The binder covers a patch of a phage tail tube protein from Acetobacteraceae where hydrophobic strand residues and a glycine-rich turn meet acidic loops and a helix. It is an antibody Fv, with heavy (HC) and light (LC) chains numbered sequentially. All structures and outcomes here come from computation, not measurement.

Target: MAYQPGALAGTSYLTVGGLALPVVSGVGYGVSRSQKETLTGQDGVHGFSVKPIPGFIKAVVRDIAEISVAEFEAMEDVPVSLELANGKRISGNGMWCVGAIEVNSDEATIELRFEGPDVEET

Starting design: VH: EVQLVESGGGLVKPGGSLKLSCAASGFTFSLNQMSWVRQSPEKRLEWVATIDNLGLEDYYPDSVKGRFTISRDNAKNTLYLQMSSLRSDDTAIYYCTRDDILKQAMDYWGQGTILTVSS VL: DIVVTQSPKFMSTSAGDRVSITCKARQDIRKHLNWYQQKPGQSPKLLIYRASKRNTGVPDRFTGSGSGTDFTLTISSVQSEDVADYFCQQNFQYPLTFGAGTKLELK

Here is the predicted structure of the unmutated complex.
């Protein structure tokens, strides 16, 4: 495996649609899952319903790209992955941006949050 | 203006090796995923490799996996394709492409460089 | 691998005609389908991305539609500069795959 210029050992990356962005802080994720809700009426418990809970991937990244907050927020149906410094990977297909917030304009950092139906650890 | 200029094609015997280059200009190279796509003499298009903007991940179809390696030098704005164990069915025009994250598509293509693998 | 199948392979038409080219994916790819145009002697150029969005500089007569497995490229009034090969391409999952192409000629 060849060393890649611009990649630093121990640095985490958030990849959105093939664009790798260095992570500064704020890493979080939740795998996609289902939540059961108990159905109850005056005559007792009726059963349950299944409610899909989207997974999510979030991080504060160094905004090295010329992509605006509005352009990030418009992203839907994109692959997103998060590679942690220890080599663990969190990924999802069909992800959509639920928030893009400039955290510090002087440091060029932006907080990104994506949600999707297929977030998993790999 | 965006320009992608491929070079390094030529005539090679089966089993040989060759390295293609693609010089990029007119855009920030280190912010773009890049790909190689080849076109056979029958005009069929085949994707052959993709590399992310920093070179952390690369991807290949089974037809070239283990024989081709995509790489990039962001300091030189250059994309590479190292090819080995070449076969006659690798004969094609090889195009360098810029992949746009917002479009999720290859929005610029170079003019191509010709590889011929023949005895 | 997700095979995408184009039809027709060849189309001969008159200037001003409306033509349609279809691309069928073997499985649901949502809207992850692109269309490329390759004029004689030139490299491919992006026409349509995400099934229906025109790339910069693409004339209004080119329209992409569809989702899931069935996609269509329509040229509402064919002009002489539209003589080209047209390719669909899925980018839903690796390996990325192209259709076999449709050659459009004028009579």
């Amino acid at each position: 495996m060849a060393y890649q210029p611009g990649a630093l050992a121990g640095t985490s990356y958030l990849t959105v649609g093939g664009l790798a962005l260095p992570v500064v802080s704020g890493v979080g994720y939740g795998v996609s899952r289902s939540q059961k809700e108990t159905l109850t009426g005056q005559d007792g418990v009726h059963g349950f319903s299944v409610k899909p809970i989207p997974g999510f991937i979030k991080a504060v990244v160094r905004d090295i790209a010329e992509i605006s907050v509005a352009e990030f927020e418009a992203m839907e149906d994109v692959p997103v992955s998060l590679e942690l410094a220890n080599g663990k990977r969190i990924s999802g297909n069909g992800m959509w941006c639920v928030g893009a917030i400039e955290v510090n304009s002087d440091e060029a950092t932006i907080e990104l949050r994506f949600e999707g139906p297929d977030v998993e650890e790999t | 203006e965006v320009q992608l200029v491929e070079s390094g094609g030529g005539l090679v015997k089966p089993g040989g090796s060759l390295k293609l280059s693609c010089a990029a200009s007119g855009f920030t190279f280190s912010l773009n995923q890049m790909s190689w796509v080849r076109q056979s003499p029958e005009k069929r298009l085949e994707w052959v490799a993709t590399i992310d903007n920093l070179g952390l991940e690369d991807y290949y179809p089974d037809s070239v996996k283990g024989r081709f390696t995509i790489s990039r030098d962001n300091a030189k704005n250059t994309l590479y394709l190292q090819m080995s164990s070449l076969r006659s069915d690798d004969t094609a025009i090889y195009y360098c492409t810029r992949d746009d994250i917002l479009k999720q598509a290859m929005d610029y293509w170079g003019q191509g460089t010709i590889l011929t693998v023949s005895s | 691998d997700i095979v995408v199948t184009q039809s027709p392979k060849f189309m001969s038409t008159s200037a001003g005609d409306r033509v349609s080219i279809t691309c069928k994916a073997r499985q649901d790819i949502r809207k992850h389908l692109n269309w490329y145009q390759q004029k004689p002697g030139q490299s491919p150029k992006l026409l349509i991305y995400r099934a229906s969005k025109r790339n910069t500089g693409v004339p209004d007569r080119f329209t992409g539609s569809g989702s899931g497995t069935d996609f269509t490229l329509t040229i509402s009034s064919v002009q002489s500069e539209d003589v080209a090969d047209y390719f669909c391409q899925q980018n839903f999952q690796y390996p990325l795959t192209f259709g076999a192409g449709t050659k459009l000629e004028l009579k």

Residues marked HC or LC are the binder's, and unmarked ones are the target's. Each step modifies the parent sequence, meaning the best design so far.

Step 1 swaps HC leucine 54 to serine and HC leucine 56 to valine. Judged against the parent sequence, predicted binding is greatly diminished. Both leucines lie against Tyr13, and HC Leu54 also reaches Ala20. The variant has no reliable pose, perhaps because shorter side chains leave the aromatic ring uncovered.

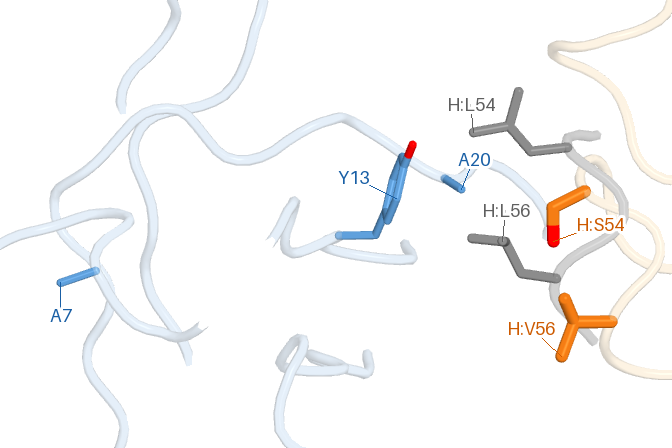
HC leucine 54 to serine and HC leucine 56 to valine near Ala7, Tyr13 and Ala20, with old side chains gray, new ones orange and target residues blue. Only one of the repeated predictions is pictured each time, with dashes for its possible hydrogen bonds; some don't hold up in repeat predictions, and the text doesn't count them.

Following step 2, HC aspartate 52 to serine and HC leucine 102 to methionine, the target is expected to be bound less well. HC Asp52 only grazes Gly18, while HC Leu102 rests on Glu71 and Met75. The variant's placement is uncertain, and either swap could be responsible.

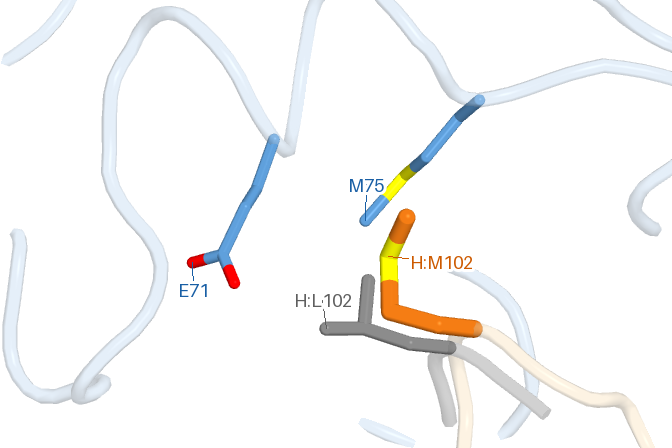
HC leucine 102 to methionine near Glu71 and Met75.

Step 3 installs HC leucine 56 to valine, HC glutamate 57 to glycine, LC arginine 30 to histidine and LC histidine 32 to tyrosine. The modelled binder is far inferior, with no dependable pose. The old residues provide Tyr13 packing, a salt bridge to Arg89, and a salt bridge and hydrogen bonds to Asp77, so several anchors are disturbed together.

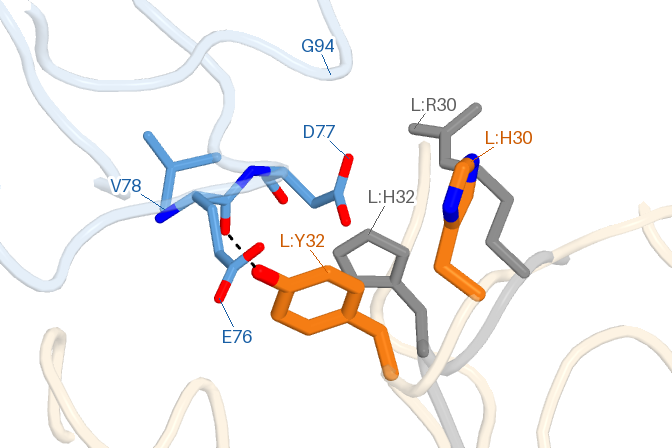
LC arginine 30 to histidine and LC histidine 32 to tyrosine near Glu76, Asp77 and Val78.

The short version for step 4, HC glutamine 33 to tyrosine and HC glutamine 104 to threonine: predicted binding is much worse. HC Gln33 sits against Gly18, and HC Gln104 hydrogen-bonds to the Gly17 backbone. No clear pose emerges; tyrosine may crowd the turn, or threonine fall short of it.

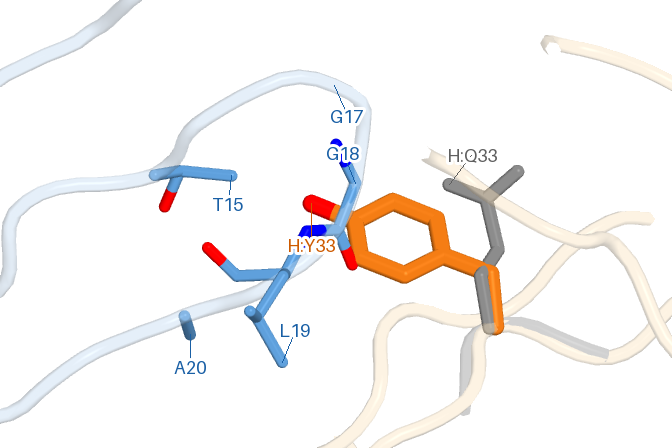
HC glutamine 33 to tyrosine, laid onto the parent pose, near Gly17, Gly18 and Leu19.

Against the parent sequence, step 5, HC threonine 28 to isoleucine, leaves computed binding about the same. Threonine just brushes Glu66 and isoleucine makes no lasting contact, so little seems at stake. The parent stays.

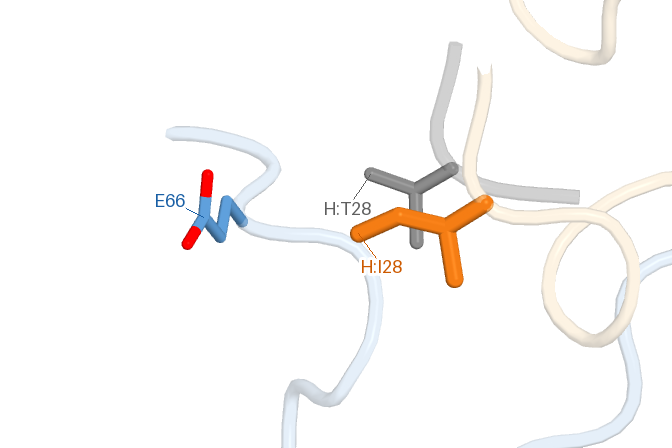
HC threonine 28 to isoleucine near Glu66.

After step 6, HC leucine 31 to tryptophan and HC asparagine 53 to alanine, the target is predicted to be bound far more weakly. HC Leu31 meets Ile64 and Ala65, while HC Asn53 lies along Leu19 and Ala20 and hydrogen-bonds to the latter's backbone. Alanine's side chain cannot make that bond and tryptophan may be too bulky, though the pose is too uncertain to tell.

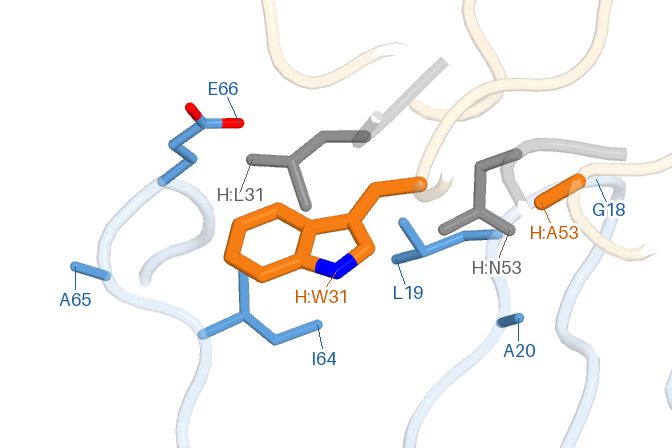
HC leucine 31 to tryptophan and HC asparagine 53 to alanine near Leu19, Ala20, Ile64 and Ala65.

With step 7 installed, HC aspartate 52 to asparagine and HC glycine 55 to alanine, the binder is predicted to be superior, and both swaps carry forward. Each extends a faint contact, to Ala20 and Gly6 respectively. HC Thr28 now rests on Glu66, and HC Leu31 trades Ala65 for Leu19. Shedding a negative charge or stiffening the loop might help.

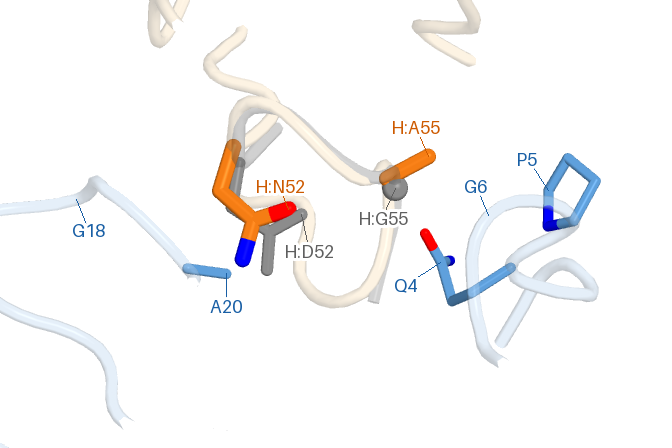
HC aspartate 52 to asparagine and HC glycine 55 to alanine near Gln4, Gly6, Gly18 and Ala20.

Step 8 combines HC leucine 31 to glutamate, HC glutamine 33 to leucine, HC glutamate 57 to aspartate and HC aspartate 99 to asparagine. In short, predicted binding improves, and all four enter the parent sequence. The pose shifts: HC Leu33 adds Leu19 to its Gly18 contact, and HC Leu54 gains Ile64. This hydrophobic packing may outweigh the costs, since HC Glu31 sits near the like-charged Glu66, HC Asp57 lacks the Arg89 salt bridge, and HC Thr28 leaves Glu66. HC position 99 stays out of contact.

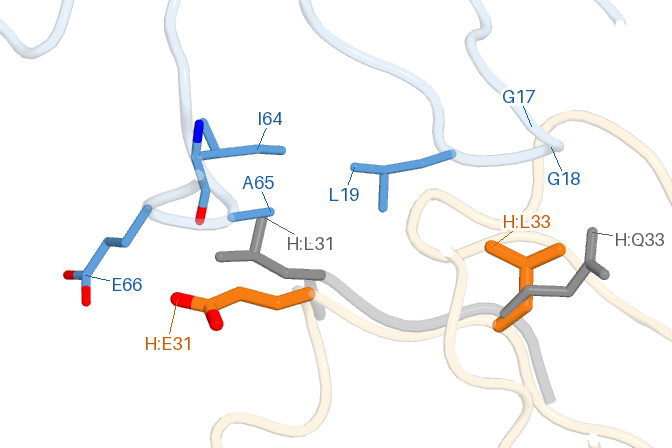
HC leucine 31 to glutamate and HC glutamine 33 to leucine near Gly18, Leu19, Ile64 and Glu66.

Step 9 swaps HC leucine 54 to methionine, HC aspartate 57 to glutamate, HC isoleucine 101 to leucine and LC arginine 30 to aspartate. Relative to the parent sequence, modelled binding falls sharply. In a shifted pose, HC Met54 exchanges Ile64 for Pro22, HC Glu57 holds nothing, and HC Leu101 adds Gly17 and Met75. The likeliest harm is at Asp77, where a salt bridge becomes repulsion and LC His32 loses its backbone hydrogen bond.

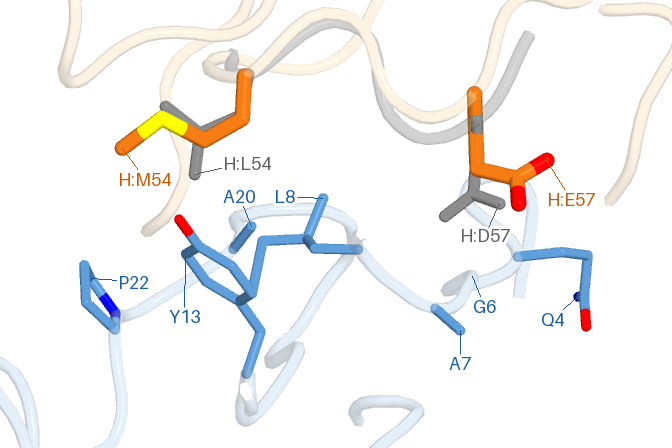
HC leucine 54 to methionine and HC aspartate 57 to glutamate near Tyr13, Ala20 and Pro22.

Following step 10, HC isoleucine 101 to valine, the target is expected to be bound better, and valine is kept. Isoleucine touches Leu19 and Ile67; valine touches Leu19 and Gly17. This lone swap suggests that a smaller hydrophobic group nestles more comfortably against the turn.

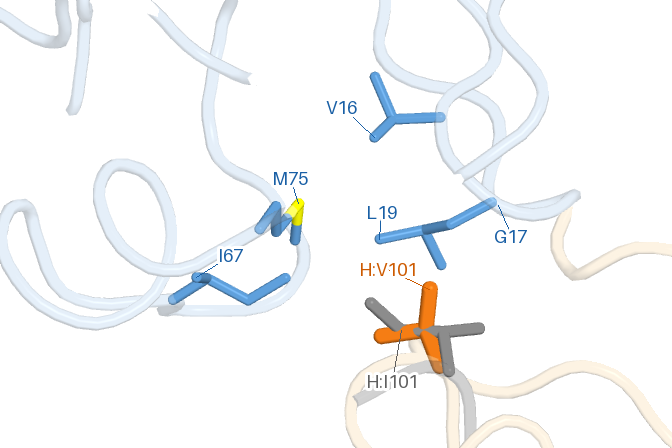
HC isoleucine 101 to valine near Gly17, Leu19 and Ile67.

With LC arginine 50 to lysine and LC phenylalanine 92 to leucine in place, step 11 gives a better predicted binder and a new parent sequence. The arginine's hydrogen bond to the Glu76 backbone disappears, and neither new residue steadily touches the target. The contacts do not explain the gain.

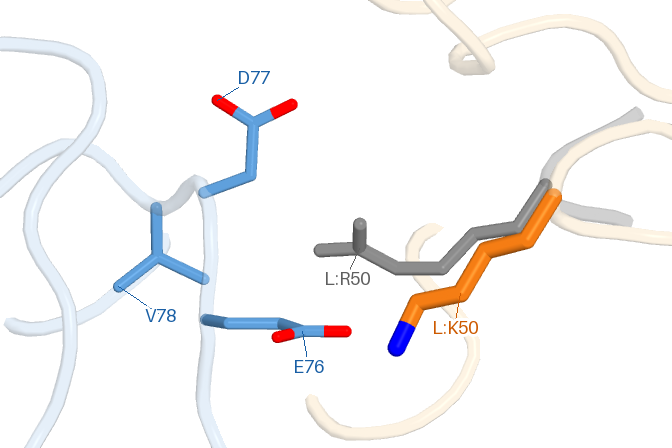
LC arginine 50 to lysine near Glu76, Asp77 and Val78.

The short version for step 12, HC glutamate 31 to lysine and HC asparagine 53 to glycine: expected binding is far worse. Lysine looks well suited, forming a salt bridge with Glu66 and a hydrogen bond to the Ile64 backbone. Glycine, however, gives up the Leu19 and Ala20 contacts, including the backbone hydrogen bond, which probably matters more.

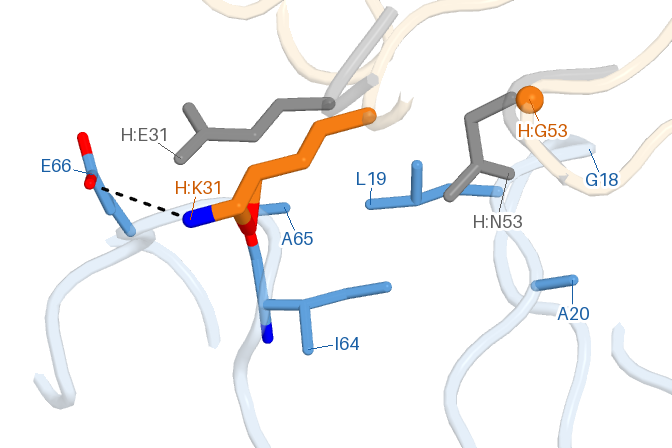
HC glutamate 31 to lysine and HC asparagine 53 to glycine near Leu19, Ala20, Ile64 and Glu66.

Judged against the parent sequence, step 13, HC threonine 28 to isoleucine with LC asparagine 91 to serine, makes little predicted difference. Neither position holds the target before or after, and neither swap is kept.

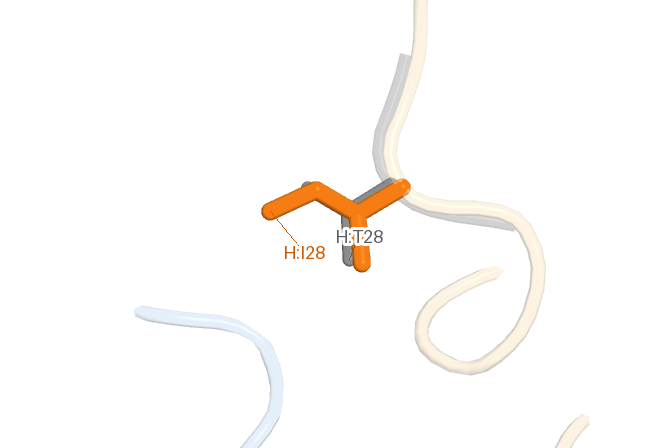
HC threonine 28 to isoleucine, with no target residue close enough to draw.

Step 14 makes HC glutamate 31 to valine, HC asparagine 53 to tryptophan, HC leucine 54 to methionine and HC leucine 102 to tyrosine. Afterwards the target is predicted to be bound much less well, with no settled pose. The old residues span Tyr13, Leu19, Ala20, Pro22, Ile64, Ala65 and Glu71. Losing HC Asn53 is again a suspect, as is the added aromatic bulk.

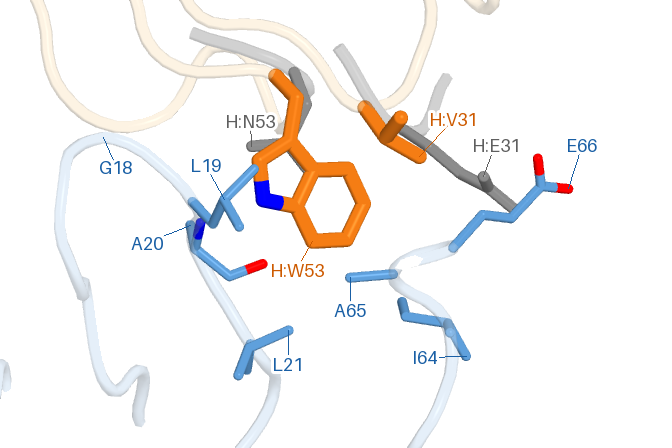
HC glutamate 31 to valine and HC asparagine 53 to tryptophan near Leu19, Ala20 and Ile64.

With HC leucine 33 to isoleucine and HC leucine 102 to aspartate installed, step 15 yields a far inferior modelled binder that cannot be placed reliably. Aspartate would put negative charge where leucine rests on Glu71, and isoleucine's earlier branching may fit Gly18 and Leu19 poorly.

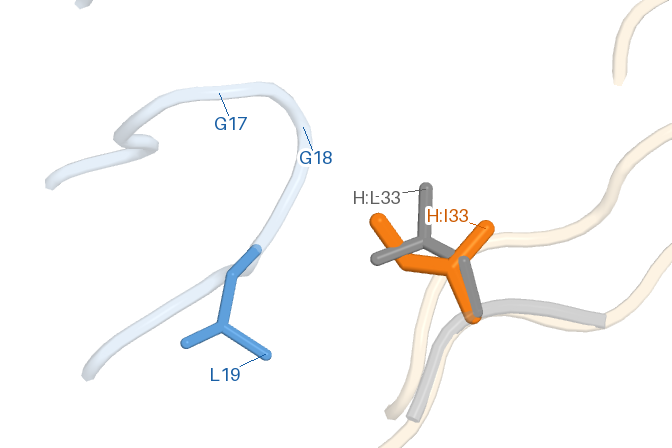
HC leucine 33 to isoleucine, laid onto the parent pose, near Gly17, Gly18 and Leu19.

Step 16 swaps HC leucine 33 to glutamine, HC asparagine 52 to tyrosine, HC leucine 54 to phenylalanine and HC valine 101 to serine. In brief, predicted binding is much worse, and the pose is unresolved. Two hydrophobic partners of Leu19 turn polar, while two aromatic rings arrive near Ala20, where room may be short.

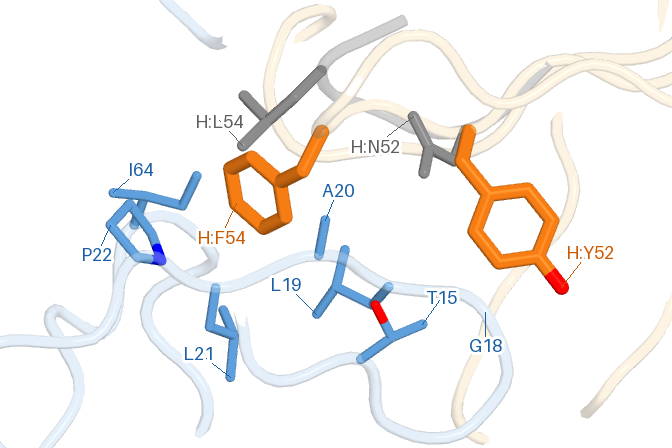
HC asparagine 52 to tyrosine and HC leucine 54 to phenylalanine, laid onto the parent pose, near Gly18, Ala20 and Pro22.

Compared with the parent sequence, step 17, HC leucine 54 to isoleucine and LC arginine 30 to valine, greatly reduces computed binding. Isoleucine keeps Tyr13 and Ala20 and gains packing and a backbone hydrogen bond at Ala7, but loses Pro22 and Ile64. Valine only skims Asp77 and forfeits the salt bridge. Either loss could account for the drop.

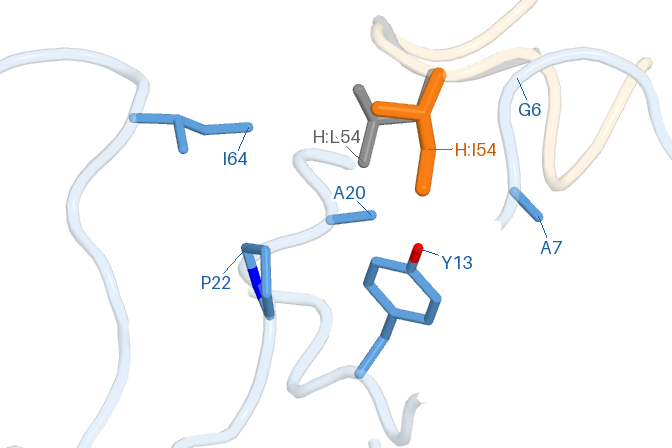
HC leucine 54 to isoleucine near Ala7, Tyr13, Ala20, Pro22 and Ile64.

The best design overall carries the swaps from steps 7, 8, 10 and 11. It is predicted to bind far better than the start, with a confidently modelled interface.

Final design: VH: EVQLVESGGGLVKPGGSLKLSCAASGFTFSENLMSWVRQSPEKRLEWVATINNLALDDYYPDSVKGRFTISRDNAKNTLYLQMSSLRSDDTAIYYCTRNDVLKQAMDYWGQGTILTVSS VL: DIVVTQSPKFMSTSAGDRVSITCKARQDIRKHLNWYQQKPGQSPKLLIYKASKRNTGVPDRFTGSGSGTDFTLTISSVQSEDVADYFCQQNLQYPLTFGAGTKLELK

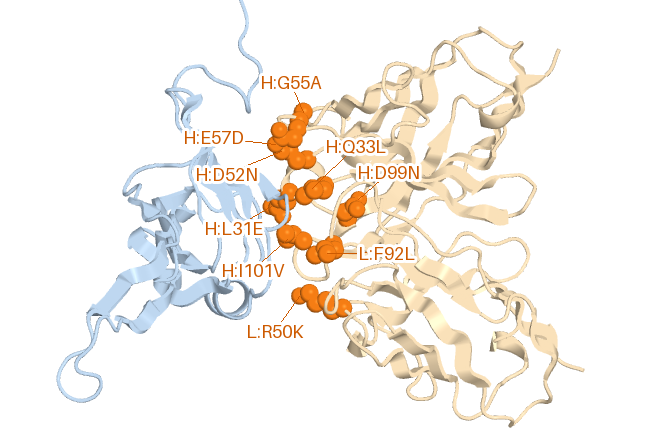
The final complex, with the target pale blue, the binder pale orange and side chains that differ from the start as orange spheres.

The predictions favor medium-sized aliphatic side chains over the target's strands and turn: HC Leu54 and HC Leu56 on Tyr13, and HC Leu33 and the compact HC Val101 on Leu19. HC Leu102 covers Glu71, and HC Glu31 is tolerated on Ile64 and Ala65. They also favor amides that reach the target backbone, HC Asn53 at Ala20 and HC Gln104 at Gly17, along with the positive LC Arg30 and hydrogen-bonding LC His32 at Asp77.

They disfavor new aromatic bulk around Gly18 to Ala20, negative charge facing Glu71 or Asp77, and replacing HC Asn53, HC Leu54 or LC Arg30. These cautions all rest on combined swaps, so the part each residue plays remains an inference.